# Designing a minibinder for an ArsR-type helix-turn-helix domain

A tyrosine sits on a target helix, with arginines on either side and lysine-bearing loops nearby. This positively charged site belongs to an HTH arsR-type domain-containing protein from the TACK group of archaea, and the binder facing it has 85 residues.

Target sequence: MKRGAWSLVEEALGSLGRLKIMRELLRNPRKARTRYSISRATGLKMEDVKAHLETLTEKGWVIQYPYKPRTYRPNMENRLVKLLKQFIEEVERSEAKGPPA

Starting binder: SDEEEEEEMKRLYEIAKRIVKKYRPFVEEFVRENGSDKFLDEEGMEKLKRKMKEIMIKEEGISSELADSLLPFIQDAIEEFLEEQ

Predicted structure:
């Protein structure tokens, strides 16, 4: 793998839509989600969700299952996905504490 | 087509909502017995989905194939119900 880690991150997460999708999937990494479930949870249009999931699947951040309907899970074997999950957890922990007094 | 697939998913979601609403007392009892207040872990949810599949086939006369297609939407509907509590 000759591309730098930042290139991989930029390709996957260089869109607010893809970041929203990854955040939503990583809330429950073992739940396989349909495009419709993801669209409803993120507010993104179905067409945009489809395009984003294709990119994330191609880049190895998401796994697509060929059921009907197709479902998606985050690729927890990808080190960058694991790191993203940790980052999201830290961000959410900060939000749960609220603004400092 | 993408439009046909999207419309089918909306239809499946609406069917799933009606089924969860119809069997709400069963869902509520299951969650009380197998989880906590508003929460059912992954194993509990999988068990509930299997029981909902049995209900869909035996009580609603839904084919096994259609029941399998409904299950991700059944889970969505159950989760939405639990969030409302």
């Amino acid at each position: 793998m000759k591309r730098g880690a930042w290139s991989l991150v930029e390709e996957a997460l260089g869109s607010l839509g893809r970041l929203k999708i990854m955040r939503e999937l990583l809330r429950n990494p073992r739940k396989a989600r349909t495009r419709y479930s993801i669209s409803r949870a993120t507010g993104l249009k179905m067409e945009d969700v489809k395009a984003h999931l294709e990119t994330l699947t191609e880049k190895g951040w998401v796994i697509q299952y060929p059921y009907k309907p197709r479902t998606y899970r985050p690729n927890m074997e990808n080190r960058l996905v694991k790191l993203l999950k940790q980052f999201i957890e830290e961000v959410e922990r900060s939000e749960a504490k609220g603004p400092p007094a | 087509s993408d439009e046909e697939e999207e419309e089918e998913m909306k239809r499946l979601y609406e069917i799933a909502k009606r089924i969860v609403k119809k069997y709400r007392p069963f869902v509520e009892e299951f969650v009380r017995e197998n989880g906590s207040d508003k929460f059912l872990d992954e194993e509990g949810m999988e068990k509930l989905k299997r029981k909902m599949k049995e209900i869909m086939i035996k009580e609603e006369g839904i084919s096994s194939e259609l029941a399998d297609s409904l299950l991700p939407f059944i889970q969505d509907a159950i989760e939405e119900f639990l969030e409302e509590q």

Nothing here is measured: the structures are computed, and each effect on binding reflects how a model judges the interface. Every mutant is built on the incumbent, the best design so far, and compared with it. Mutations always change the binder.

## The target's Tyr36 and nearby arginines

Tyr13 in binder helix 1 lies against the target's Tyr36 and Arg40, hydrogen-bonding to the arginine. Glu42 in helix 2 forms a salt bridge with the target's Arg30. What does Tyr13→Phe + Glu42→Asn do?

Prediction: binding is much stronger, and this mutant becomes the incumbent. Phe13 keeps the ring packing without the hydrogen bond, while Asn42 rests on Arg30 and hydrogen-bonds to the target's Asn28. Either a less polar ring or the new bond could explain the gain.

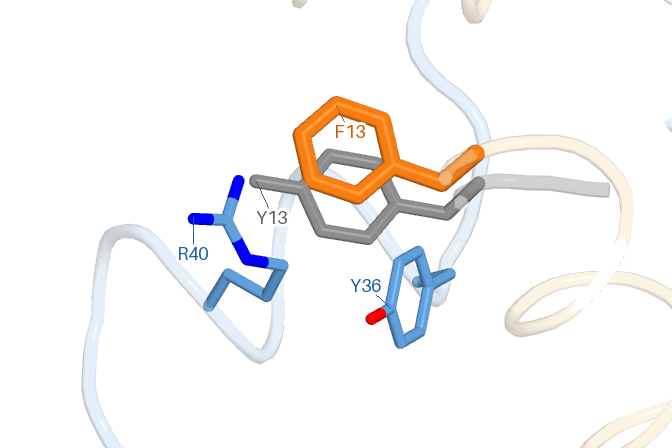
Tyr13→Phe beside Tyr36 and Arg40, with the old side chain gray, the new one orange and target residues blue. Dashes in these pictures mark polar contacts in a single prediction; the description keeps to bonds found in a majority of the models.

Glu5 in helix 1 pairs with the target's Arg35, and Glu80 in helix 3 with its Arg40. How does Glu5→Gly + Glu80→Arg fare?

Prediction: the modelled interface deteriorates sharply, and the binder has no reliable placement. Both acids are gone, Arg80 would probably repel Arg40, and glycine may loosen the helix.

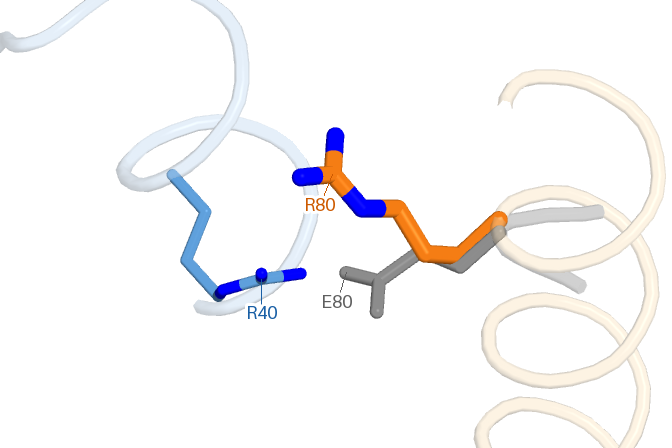
Glu80→Arg near the target's Arg40, overlaid on the earlier design's pose.

Glu5→Arg + Phe13→Ile changes the acid facing Arg35 and the ring lying on Tyr36 and Arg40. What follows?

Prediction: binding is far weaker, with no trustworthy arrangement of the chains. Charge repulsion at position 5 and the loss of a flat packing surface at 13 are both plausible causes.

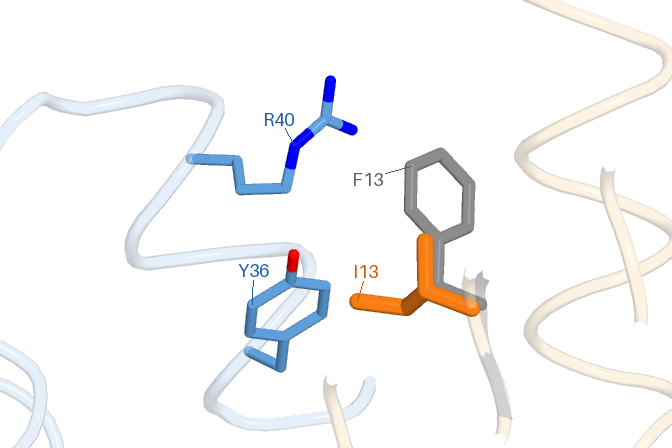
Phe13→Ile near the target's Tyr36 and Arg40, superimposed on the earlier pose.

Lys10 in helix 1 leans on the target's Tyr36, while Glu80 pairs with Arg40. What comes of Lys10→Val + Glu80→Ile?

Prediction: the effect is negative. Val10 still meets Tyr36, but Ile80 only grazes Arg40, so the missing salt bridge is the likelier cost.

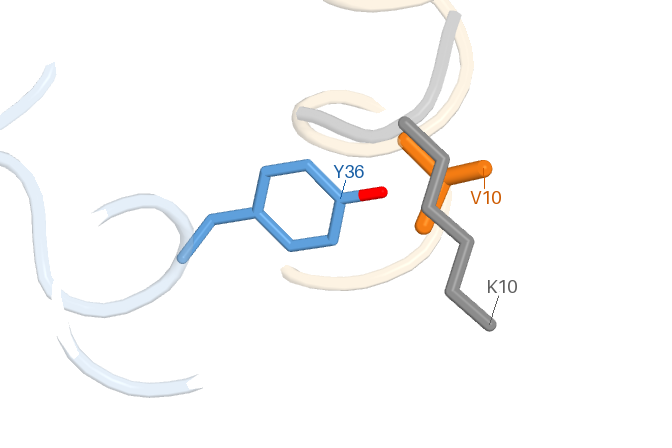
Lys10→Val beside the target's Tyr36.

## Binder helix 1 along Arg35 and Met46

In the incumbent, Glu6 forms a salt bridge with the target's Arg35 and packs against its Met46. Lys10 touches Tyr36. How does Glu6→Thr + Lys10→Arg compare?

Prediction: the pair is about neutral, and the incumbent stays. Thr6 keeps Met46 and Arg10 keeps Tyr36, though the salt bridge disappears, as does the binder's Asp2 packing on the target's Lys50. The charge at position 6 seems dispensable here.

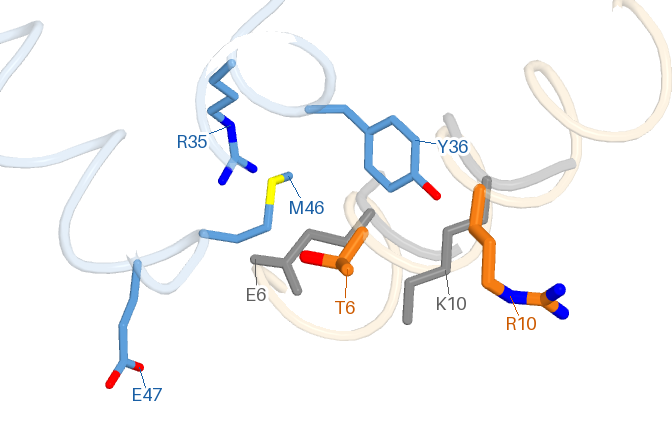
Glu6→Thr + Lys10→Arg among the target's Arg35, Tyr36, Met46 and Glu47.

Glu6→Asp + Glu80→Asp shortens the acids paired with Arg35 and Arg40 by one carbon each. Does length matter?

Prediction: the modelled interface improves, giving a new incumbent. Both salt bridges survive, along with the Met46 contact, so the contacts offer no clear explanation. Shorter side chains may give up less freedom on binding.

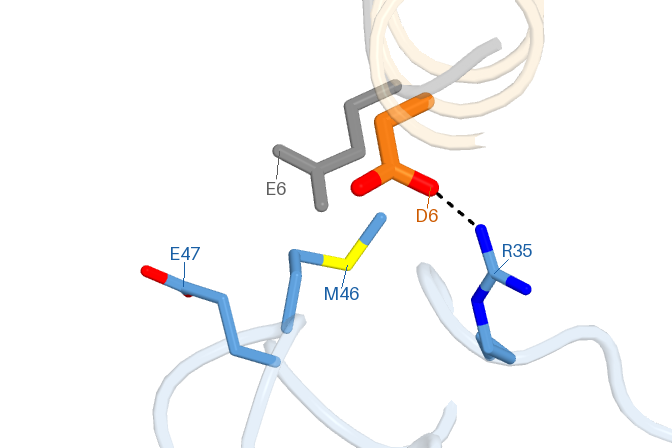
Glu6→Asp with the target's Arg35, Met46 and Glu47.

Glu5 still pairs with Arg35, and Phe13 still covers Tyr36 and Arg40. What is the effect of Glu5→Arg + Phe13→Asp?

Prediction: it is strongly deleterious. Arg5 finds no stable partner. Asp13 touches and hydrogen-bonds to Tyr36 and forms a salt bridge with Arg40, yet these apparently cannot make up for losing the ring and the acid at 5 together.

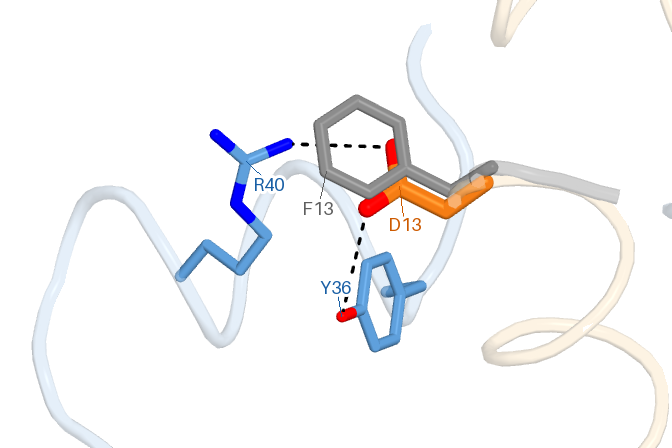
Phe13→Asp facing the target's Tyr36 and Arg40.

## Helix 3 and the rest of the binding face

Phe73 in binder helix 3 nestles among the target's Thr34, Tyr36 and Pro69, and Asp80 pairs with Arg40. Where does Phe73→Ile + Asp80→Thr lead?

Prediction: binding weakens greatly. Ile73 reaches only Pro69, and Thr80 offers Arg40 a hydrogen bond in place of a salt bridge. The binder's Pro72 gains contact with the target's Pro69 and Thr71. Reduced packing around Tyr36, the lost charge, or both may be responsible.

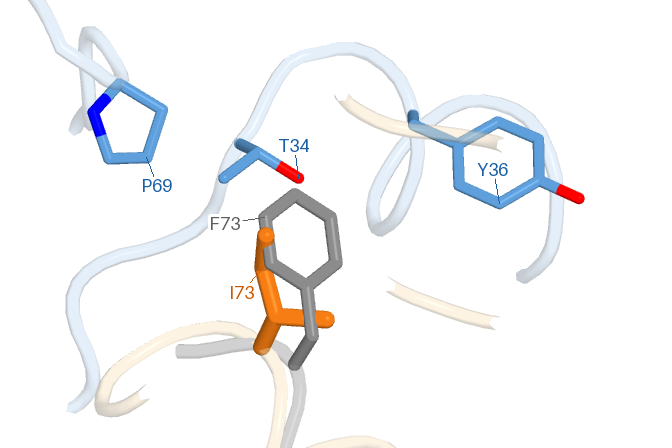
Phe73→Ile near the target's Thr34, Tyr36 and Pro69.

Asp6 engages Arg35 and Met46, and Lys10 rests on Tyr36. What happens with Asp6→Asn + Lys10→Glu?

Prediction: binding is essentially unchanged, so the incumbent remains. Asn6 hydrogen-bonds to Arg35 and retains Met46, while Glu10 packs on Tyr36. Position 10 probably contributes through its carbon chain more than its charge, although the two mutations could offset each other.

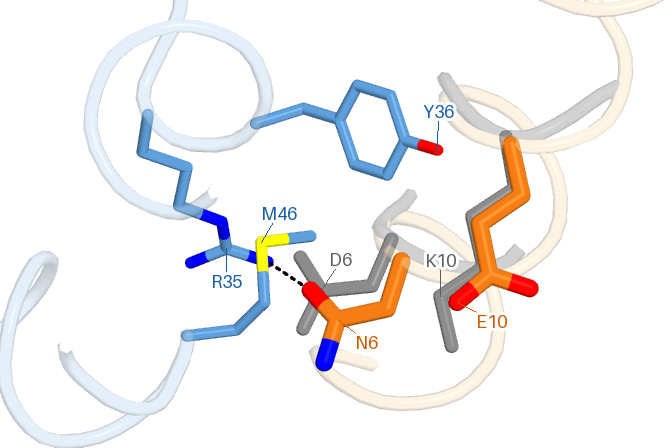
Asp6→Asn + Lys10→Glu beside the target's Arg35, Tyr36 and Met46.

Besides Asp6 at Arg35 and Met46, the incumbent has Glu43 in helix 2 paired with the target's Arg30. How does Asp6→Phe + Glu43→Ile turn out?

Prediction: the effect is strongly negative. Phe6 packs on Tyr36 and Met46 but has no bond to Arg35, Ile43 makes no lasting contact, and the binder's Met9 loses touch with Arg35. Since smaller uncharged residues are tolerated at 6, the ring's bulk or the lost Arg30 pairing is the likelier cause.

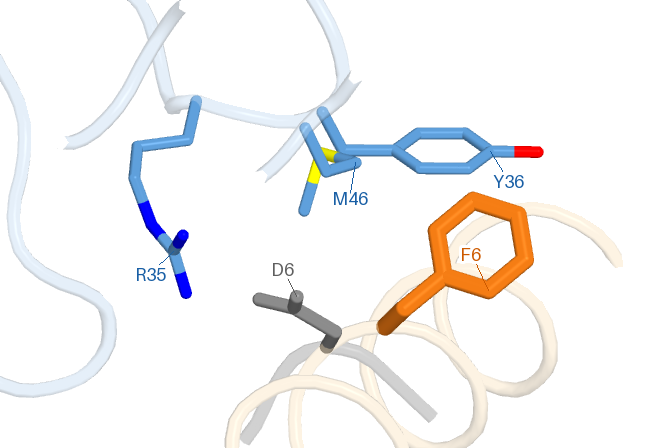
Asp6→Phe among the target's Arg35, Tyr36 and Met46.

Lys10 and Phe13 both lie against Tyr36, with Phe13 also on Arg40. What about Lys10→Leu + Phe13→Tyr, which restores the starting ring?

Prediction: the modelled interface deteriorates markedly. Both residues keep the same packing partners, leaving the drop unexplained by contacts. Tyr13 shows no hydrogen bond to Arg40 here, so its hydroxyl may be a burden, but Leu10 could also contribute.

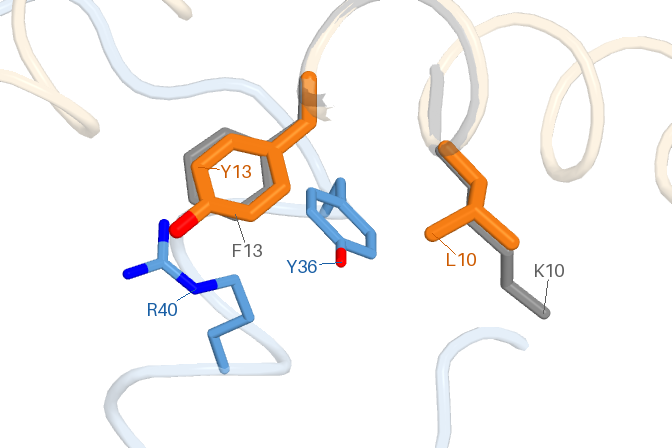
Lys10→Leu + Phe13→Tyr against the target's Tyr36 and Arg40.

Glu5→Ser + Glu43→Asn puts neutral polar groups where acids pair with Arg35 and Arg30. What is the result?

Prediction: binding is much weaker, and the model cannot settle on a pose. Long-range attraction to these arginines may matter. Every mutant so far lacking Glu5 fares badly, though each carries another mutation.

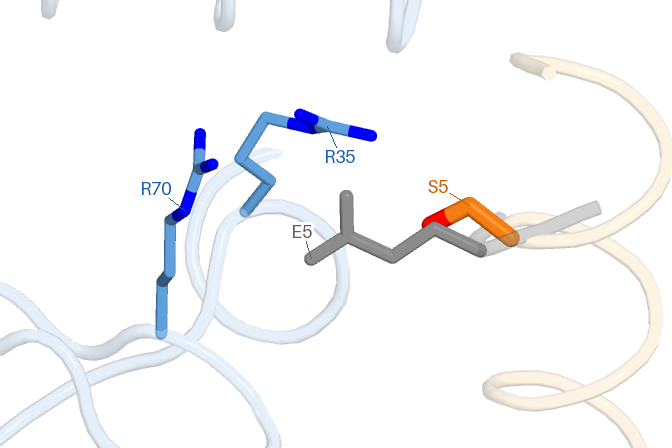
Glu5→Ser near the target's Arg35 and Arg70, placed on the earlier design's pose.

Ser69 in binder helix 3 hydrogen-bonds to the backbone of the target's Lys68, and Phe13 sits on Tyr36 and Arg40. How does Phe13→Leu + Ser69→Ile do?

Prediction: the pair is highly deleterious, leaving the binder's position uncertain. Leucine may be a poor substitute for a flat ring, and the larger isoleucine may crowd the target's loop.

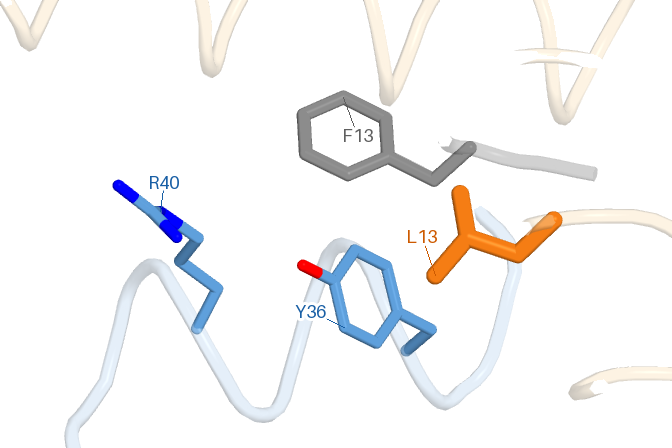
Phe13→Leu near the target's Tyr36 and Arg40.

Met9 in helix 1 touches the target's Arg35, Tyr36 and Pro69, close to where Phe73 meets Thr34, Tyr36 and Pro69. What does Met9→Asp + Phe73→Pro bring?

Prediction: binding is stronger, and this mutant takes over as incumbent. Asp9 packs on Thr34 and Tyr36, while Pro73 has no persistent target contact. The binder's Pro72 gains Pro69, and Ser69 loses its bond to Lys68. These contacts do not readily explain the gain, but extra negative charge may suit the site, and less bulk may let the helices settle differently. Neither Phe73 nor the Ser69 bond appears essential.

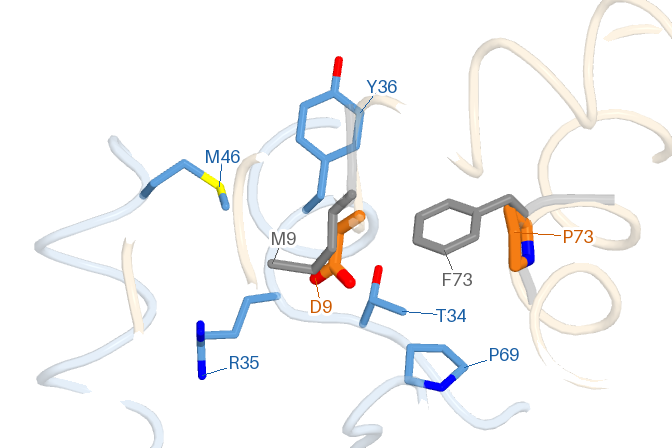
Met9→Asp + Phe73→Pro with the target's Thr34, Arg35, Tyr36, Met46 and Pro69.

Neither Glu4 in helix 1 nor Phe39 in a binder loop has a regular target partner. Does Glu4→Ser + Phe39→Lys make a difference?

Prediction: the effect is neutral, and the mutations are not kept. The replacements make no stable contact either, which probably explains the indifference.

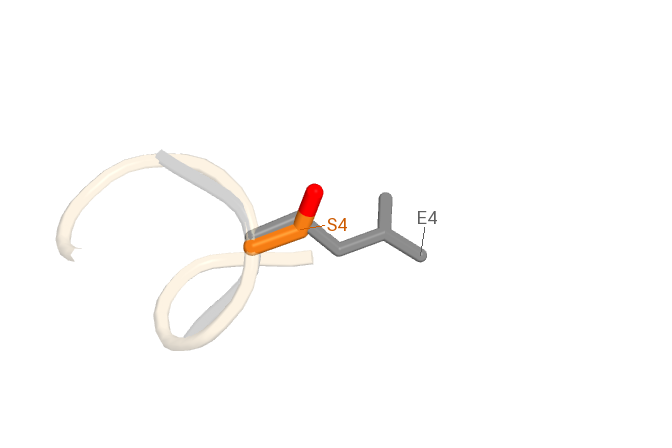
Glu4→Ser, with no target residue near enough to show.

Asp9 lies on Thr34 and Tyr36, and Gln75 in helix 3 lies along the target's Lys31. What do you expect from Asp9→Asn + Gln75→Phe?

Prediction: the modelled interface is far poorer. Asn9 keeps Thr34 but loses Tyr36, and Phe75 still touches Lys31. New contacts, from the binder's Asp2 to the target's Arg35 and from Glu79 to the target's Arg27, do not compensate. The lost charge and packing at 9 may be the cause, or a ring may suit position 75 poorly.

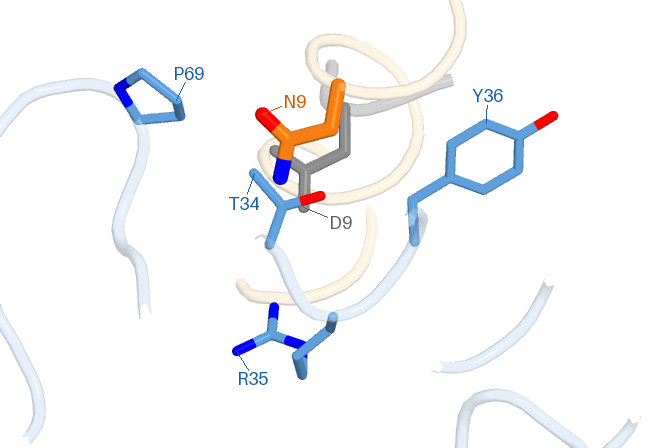
Asp9→Asn near the target's Thr34, Arg35, Tyr36 and Pro69.

## What this target wants

The best design carries Glu6→Asp + Met9→Asp + Tyr13→Phe + Glu42→Asn + Phe73→Pro + Glu80→Asp. Its interface is modelled with confidence, and its predicted binding is much stronger than the starting binder's.

Final binder: SDEEEDEEDKRLFEIAKRIVKKYRPFVEEFVRENGSDKFLDNEGMEKLKRKMKEIMIKEEGISSELADSLLPPIQDAIEDFLEEQ

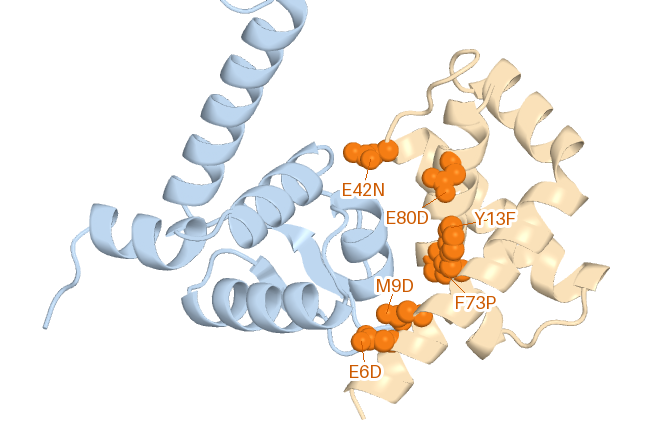
The final complex, with the target pale blue, the binder pale orange and side chains that differ from the start as orange spheres.

The predictions favor an acidic face around an aromatic contact, with the caution that all mutations come in pairs. Phe13 covers the target's Tyr36 and Arg40, while Asp9 and Lys10 also flank Tyr36. The binder's Asp2, Glu5 and Asp6 converge on Arg35, with Asp2 also reaching Lys50 and Glu5 reaching Arg70. In helix 3, Asp80 pairs with Arg40, Asp76 and Glu79 pair with Lys31, and Pro72 rests on Pro69 and Thr71. From helix 2, Asn42 meets Asn28 and Arg30.

Position 6 appears to accept small polar side chains, and position 10 long ones of either charge. Proline at 73 is favored in combination with Asp9. The predictions argue against removing the acids at 5, 9, 43 or 80, replacing Phe13, or placing bulky hydrophobic residues at 6, 69 or 75.